Designing a nanobody against a helix-turn-helix domain protein

The target is a helix-turn-helix domain protein from Eubacteriales.

Target sequence: MKIKQDKRRFDFHDIGLAIKRAREASGMTQEQLAYIVDRAPRTIMYNENDGQHPSLNTFYQMVTMFDISVDQYFYPSKNKGTIP

Starting nanobody, numbered sequentially along the chain: QVQLVESGGGLVQTGGSLRLSCAASGRTFSRAGMGWFRQAPGKEREFVSSINSGGLYTFYANSVKGRFTISRDNAKNTVYLQMNSLKAEDTAVYYCAAPSGPPYFSLNEENYDYWGQGTQVTVSS

Structure prediction before any mutation:
């Protein structure tokens, strides 16, 4: 067997928490963020607290809104402290 | 140093319009978000509007939503507040403000470190 299925699942919990921290530091409620990205407040709550994946567009809006770097979540490294 | 200079204030009748400008100096400032705040005599300074560094995301206090529009021109290091359908309760000194770091899209006065001198807006009936 030369080819294996990639069975990895993305864990949104850490990015969801980063979004939550940025929103809270900005003084913004979940309702206010939901309005900006045109979603229900409950959807924002699930993204932030329960690691529920947002749609790609909503994810883009939220991370660019708060200038959240996503590189560390997609490309973790064993030697992260020594990589630029 | 970052310096902020507001302009465009004045006296206007109810229902009228004004456009405030906030000119900024400094490279760091041109890559930061901006906020507008206002203070009426005898009242606490209050949030009016904010815009993120890229200019795509804006927020408004409920009292001004639909009447005021924030925008920015990063090439000119300038932020604007277009104020339409002005009411007597909009009378205040308007301040622009900028953070020195994240969060750059904030509703909280405490996240803003640089403040302009303010420009007076007076709405008469």

Every structure and binding effect described here is computed, not measured.

How should a design with Y57L in CDR2 and S106V in CDR3 rank against its parent, the starting nanobody?

Result: Below it in predicted binding. The parent's Y57 rests against target I36, Q61 and M65, while its S106 hydrogen-bonds to the backbone of target S26. Leucine lacks the broad ring and valine the hydroxyl, so either could be responsible. The design has no reliable pose to inspect and is dropped.

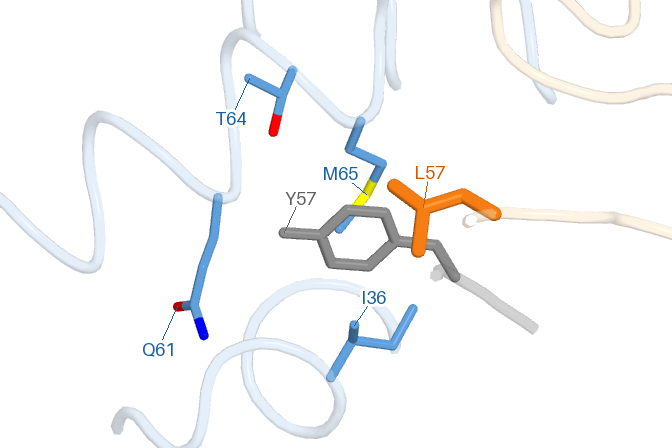
Binder Y57L near target I36, Q61, T64 and M65, with the old side chain gray, the new one orange and target residues blue. Each close-up shows one of several predicted models, with close polar atoms joined by dashes; some don't hold up in repeat predictions, and the text doesn't count them.

Does the binder bind better with Y57P and Y104M?

Result: No, it is predicted to bind worse. Binder Y104, in CDR3, only grazes target D67, so it has little contact to lose. Proline at 57 removes a well-packed ring and constrains the backbone, making it the likelier cause, although the model cannot place this design with confidence.

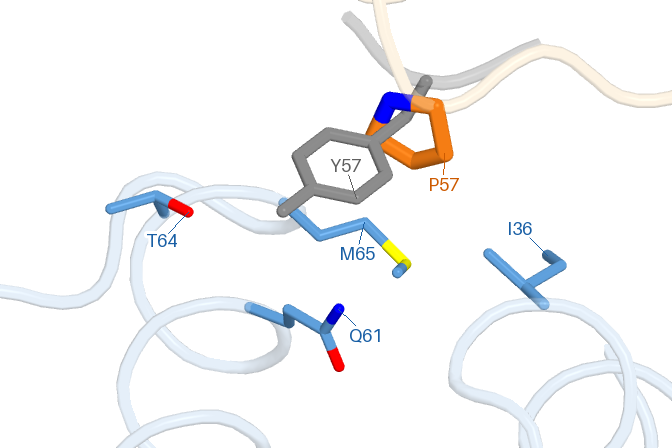
Y57P overlaid on the parent's pose, near target I36, Q61, T64 and M65.

Are N52S, F59W and G101S together a neutral change?

Result: No, they are predicted to be beneficial. In CDR2, F59 touches only target Q32, whereas the larger W59 also covers Y35 and I36 on the same helix. Neither new serine holds a target contact, although N52 had brushed target T64 and M65.

Elsewhere, binder S53 gains a hydrogen bond to target D67, and Y57 gains bonds to T64 and the Q61 backbone. Binder F105 loses touch with I36, and L107 with G27. The wider ring is a plausible source of the gain, but it is not tested alone. This design becomes the parent.

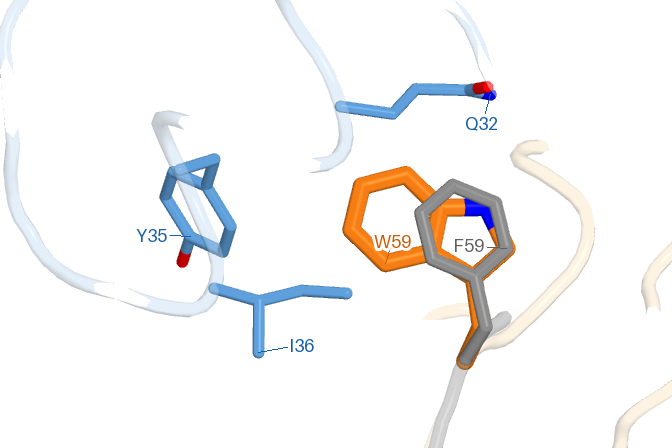
F59W beside target Q32, Y35 and I36.

How would S52N and S53T, both in CDR2, change the interaction?

Result: They would greatly weaken it, by prediction. The first restores the original asparagine, and the second adds a methyl group to the serine that bonds to target D67. Threonine keeps a hydroxyl, but branching might misdirect it. With no dependable pose, the size of the loss is unexplained.

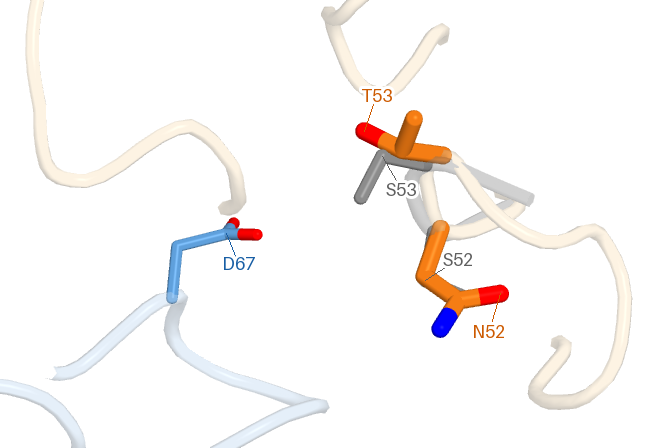
S53T and S52N overlaid on the parent's pose, near target D67.

In what way do Y57F and N111D alter the interaction?

Result: The computed interaction is sharply diminished. Phenylalanine keeps the ring at 57 but lacks the hydroxyl available for bonding to target T64 and the Q61 backbone. In CDR3, N111 bonds to the backbone of target A25, and aspartate cannot donate a hydrogen to a carbonyl. Both mutations may cost polar contacts, though no trustworthy pose confirms it.

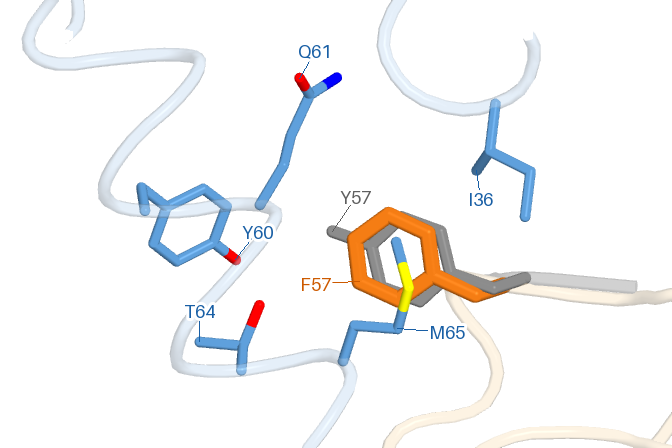
Y57F among target I36, Y60, Q61, T64 and M65.

Do Y104T and L107F reduce the binder's affinity?

Result: Yes, predicted affinity falls steeply. In this parent, Y104 lies against target D67, while L107 touches target M28 and pairs its backbone with that of S26. Threonine has less reach than tyrosine, and a phenyl ring could crowd the backbone pairing. The design's placement is too uncertain to tell which matters.

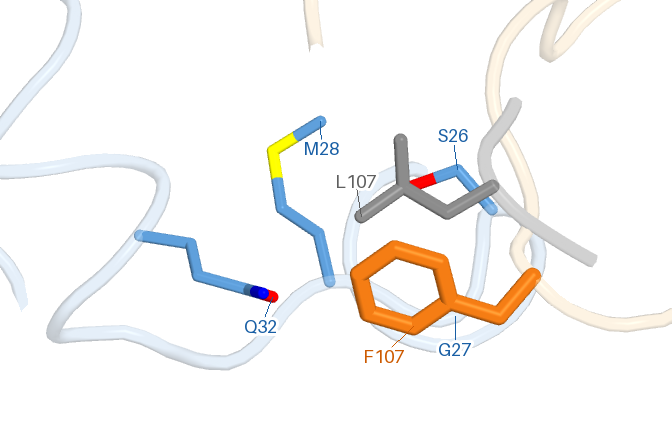
L107F overlaid on the parent's pose, near target S26, G27, M28 and Q32.

Where should a design with Y57F and N108G rank against the parent?

Result: Far below it in predicted binding, again without a reliable pose. The parent's N108, in CDR3, hydrogen-bonds to the backbones of target A25 and S26 at the end of a helix. Glycine removes the amide side chain and may loosen the loop. Two losses involving Y57F suggest that the hydroxyl matters, but each includes a second mutation.

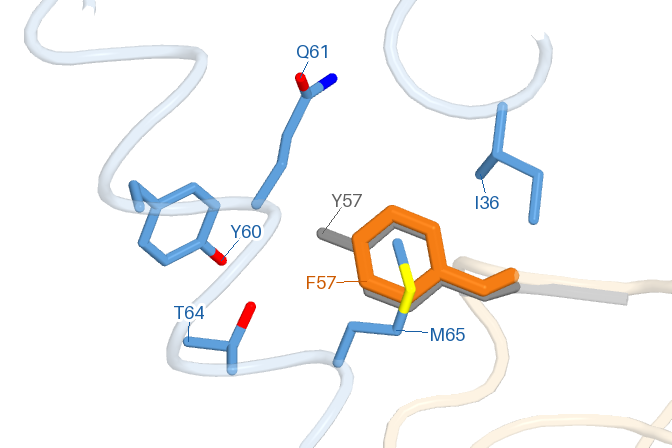
Y57F with target I36, Y60, Q61, T64 and M65.

Is binding better with S53R and L107E?

Result: No, it is predicted to be much worse. Arginine might seem a natural partner for target D67, but it is far longer than the serine that bonds there. Glutamate at 107 puts a charge where leucine meets the nonpolar target M28. Either mismatch could explain why no convincing complex emerges.

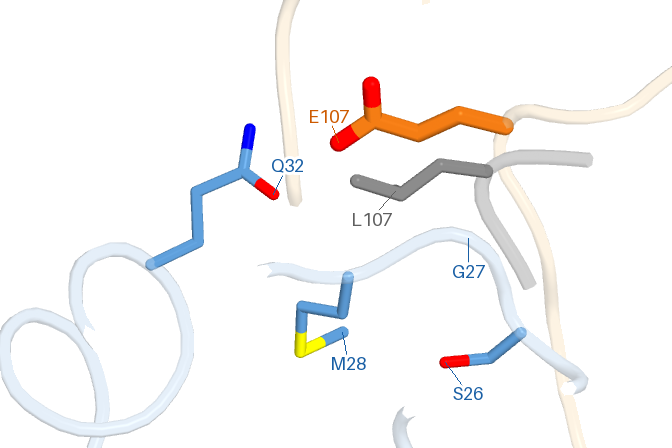
L107E overlaid on the parent's pose, near target S26, G27, M28 and Q32.

Is the pair F105S and N108S neutral for binding?

Result: No, it is predicted to be highly detrimental. The parent's F105, in CDR3, lies against target M28 and M65, whose flexible, nonpolar side chains suit an aromatic ring. Serine cannot fill that space, and at 108 it may fall short of the target A25 backbone. These are inferences from the parent, since the new pose is uncertain.

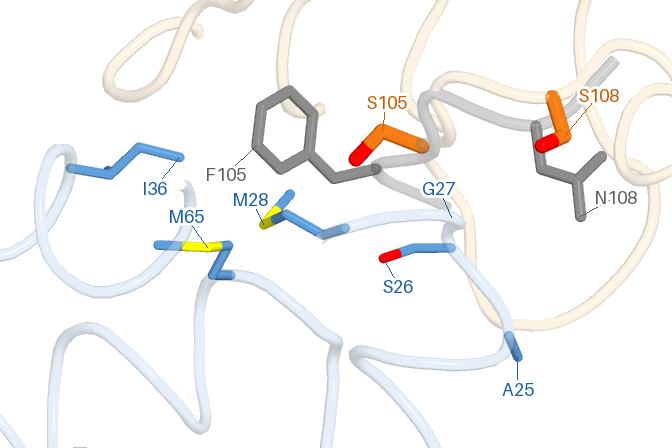
F105S and N108S overlaid on the parent's pose, near target A25, S26, G27, M28, I36 and M65.

What would L56I and N111Y do to the interaction?

Result: They would weaken it severely in the model, which finds no firm pose. Binder L56, in CDR2, makes only glancing contact with target Y60. At 111, a bulky ring replaces the small amide bonded to the target A25 backbone, so crowding is possible, though isoleucine's branching could also disturb CDR2.

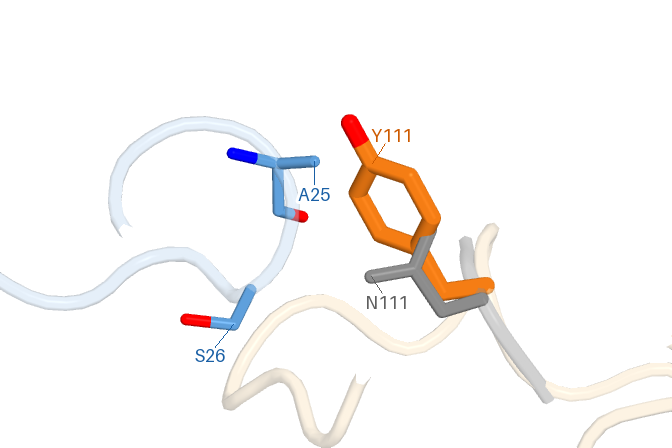
N111Y overlaid on the parent's pose, near target A25 and S26.

How do P99I and Y104K, both in CDR3, alter the interaction?

Result: The predicted interaction is greatly enhanced. Where Y104 simply rests on target D67, K104 keeps that contact and adds a salt bridge, its positive charge complementing the aspartate. Its backbone also hydrogen-bonds to that of target F66. Position 99 has no lasting target contact before or after, though removing proline could help the loop settle.

Binder P103 now also reaches target A22 and F66, and F105 regains I36. Three hydrogen bonds disappear: binder S53 to target D67, Y57 to the Q61 backbone and N111 to the A25 backbone. They are evidently dispensable here. This design becomes the parent.

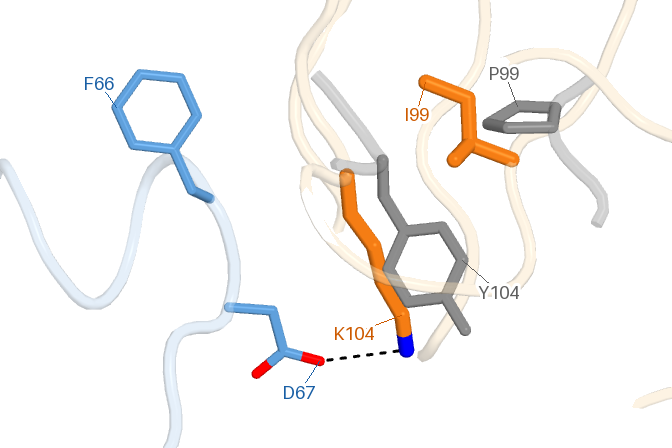
Y104K and P99I, shown with target F66 and D67.

Do W59F and E110G lower the binder's affinity?

Result: Yes, predicted affinity decreases. With the smaller ring, binder position 59 keeps target Q32 but gives up Y35 and I36, and F105 also loses I36. Position 110, in CDR3, stays clear of the target as either residue. The lost packing points to W59F, although glycine could affect the loop indirectly.

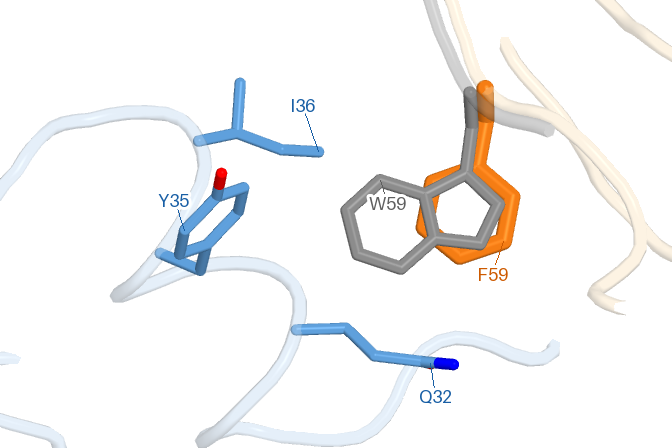
W59F beside target Q32, Y35 and I36.

How should a design with Y57K and P103R compare with the parent?

Result: It ranks far lower in predicted binding and cannot be placed reliably. The parent's P103 nestles among target A22, A25, S26 and F66, a site that probably has little room for a long, charged arginine. Lysine at 57 likewise brings charge to the nonpolar target I36 and M65 and removes the ring that covers them.

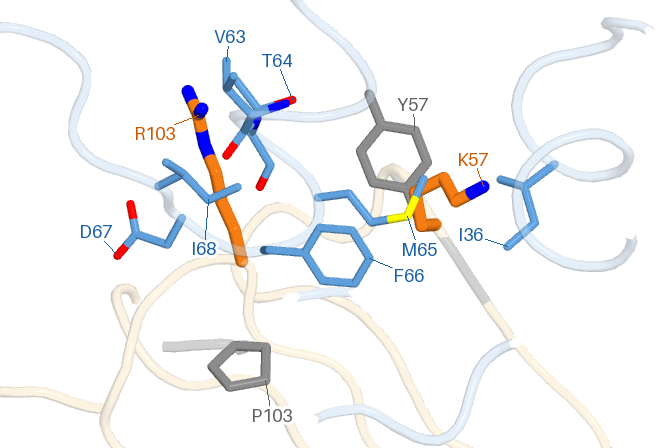
Y57K and P103R overlaid on the parent's pose, near target I36 and V63 through I68.

Does the binder bind better with R31F and L107G?

Result: No, predicted binding is much worse. In CDR1, R31 skims target D67, while F31 makes no consistent contact. G107 keeps the backbone bond to target S26 but has no side chain to meet M28. Binder W59 trades target Y35 and I36 for S26 and M28, and F105 loses I36. Leucine may therefore help hold its neighbours in place, though losing a positive charge near D67 could also count.

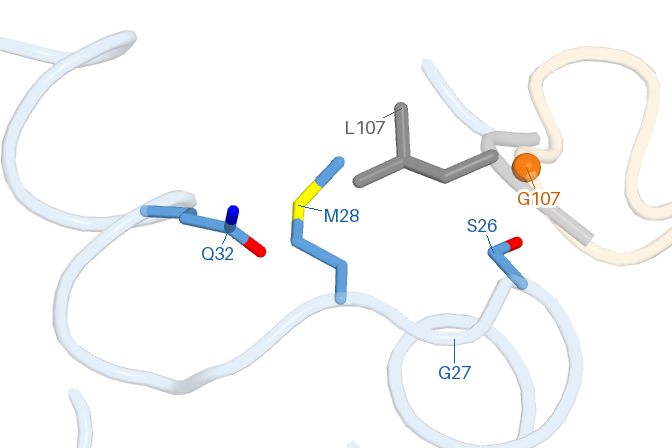
L107G near target S26, G27, M28 and Q32.

Are W59F and K104Y neutral as far as binding goes?

Result: No, they are strongly detrimental in the prediction. F59 touches target Q32 and I36 but misses Y35. Y104 still leans on target D67, without the salt bridge or the backbone bond to F66. Binder P103 loses target A22 and F66, and F105 loses I36. This drop exceeds that of W59F with E110G and occurs with I99 still present, which suggests that lysine supplied much of the earlier gain.

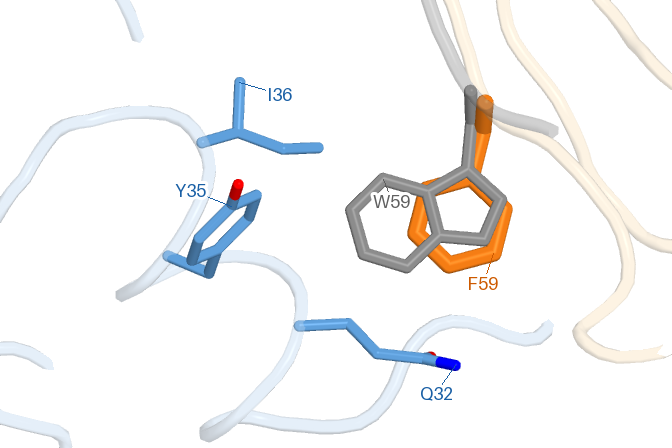
W59F with target Q32, Y35 and I36.

How would L56Y and S106T change the interaction?

Result: They would greatly weaken the modelled interaction, and the binder shifts on the target. Y56 loses leucine's slight contact with target Y60. T106 gives up serine's packing and hydrogen bond at target S26 and merely brushes D67.

Binder W59 leaves target Q32 and Y35 for S26, Y57 trades packing on Q61 for T64, and the S53 backbone bonds to D67. These new contacts do not compensate. Together with S106V, this hints that position 106 has little room for branching, though neither mutation is tested alone.

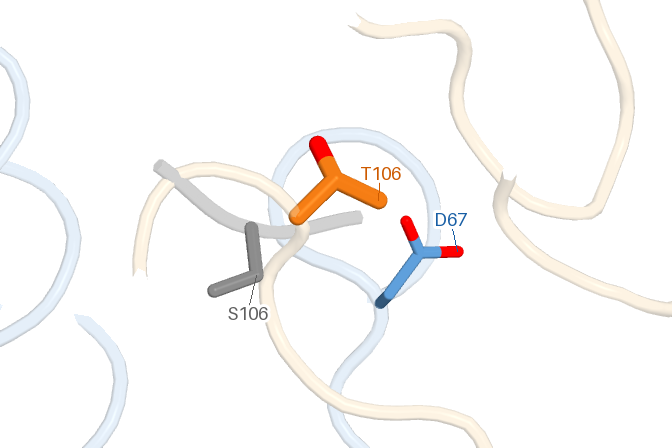
S106T near target D67, with the parent laid onto the new pose.

What effect do Y57R, F105G and L107D have on the interaction?

Result: The predicted interaction is heavily diminished, and no credible pose remains. In the parent, these three side chains together cover target M28, I36, M65 and F66. Two charges and a glycine probably leave that hydrophobic surface without suitable partners.

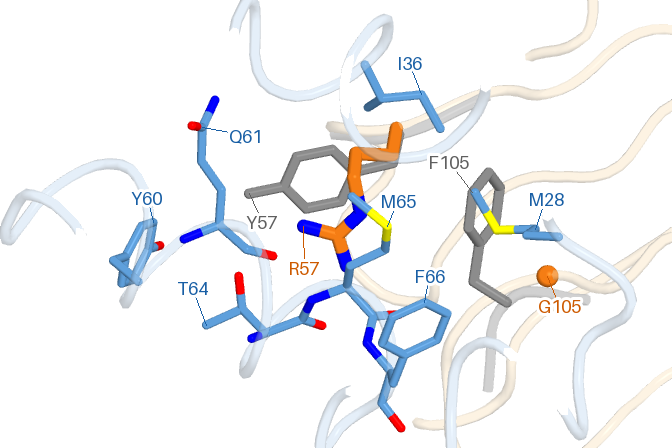
Y57R and F105G overlaid on the parent's pose, near target M28, I36, Y60, Q61, T64, M65 and F66.

Do F105E and S106F reduce affinity for the target?

Result: Yes, computed affinity drops sharply. Glutamate puts a charge where F105 contacts target M28, I36, M65 and F66. The ring added at 106 is unlikely to substitute, since it replaces a small serine bonded to the target S26 backbone. The pose is too doubtful to separate these effects.

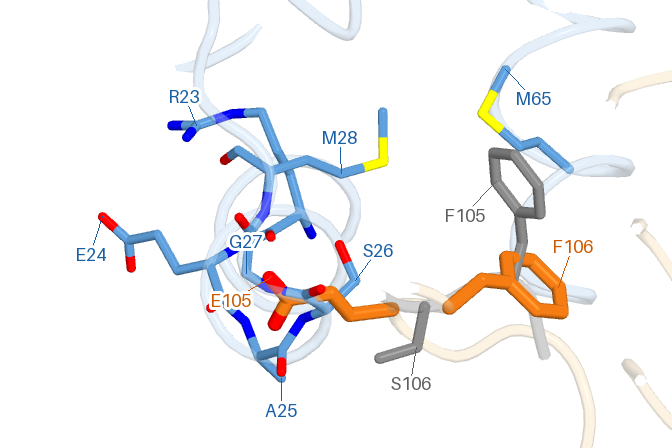
F105E and S106F overlaid on the parent's pose, near target R23 through M28 and M65.

The best design carries N52S, F59W, P99I, G101S and Y104K. It is predicted to bind far better than the starting nanobody, with a confidently modelled interface.

Final sequence: QVQLVESGGGLVQTGGSLRLSCAASGRTFSRAGMGWFRQAPGKEREFVSSISSGGLYTWYANSVKGRFTISRDNAKNTVYLQMNSLKAEDTAVYYCAAISSPPKFSLNEENYDYWGQGTQVTVSS

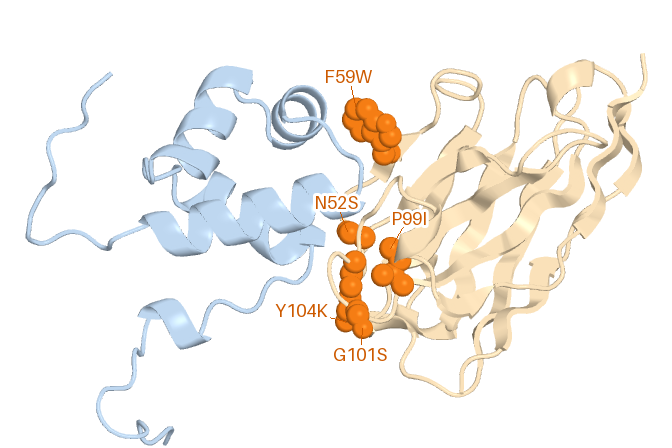
The final complex, with the target pale blue, the binder pale orange and side chains that differ from the start as orange spheres.

For this target, the predictions favor large nonpolar side chains from CDR2 and CDR3 over the surface formed by M28, I36, M65 and F66. Binder Y57 and F105 supply aromatic rings, with Y57 also bonding to target T64, and L107 covers M28. Tryptophan at 59 spans target Q32, Y35 and I36 more fully than phenylalanine, while compact P103 fits against target A22, A25, S26 and F66.

Around this core, the predictions favor lysine at binder 104 to pair with target D67, and the small polar S106 and N108, along with the backbone of 107, to bond to the target backbone at A25 and S26. They disfavor charged or smaller residues at 57, 105 and 107, and added bulk at 103, 106 and 107. Because every design changes several residues at once, these preferences are inferred from combinations.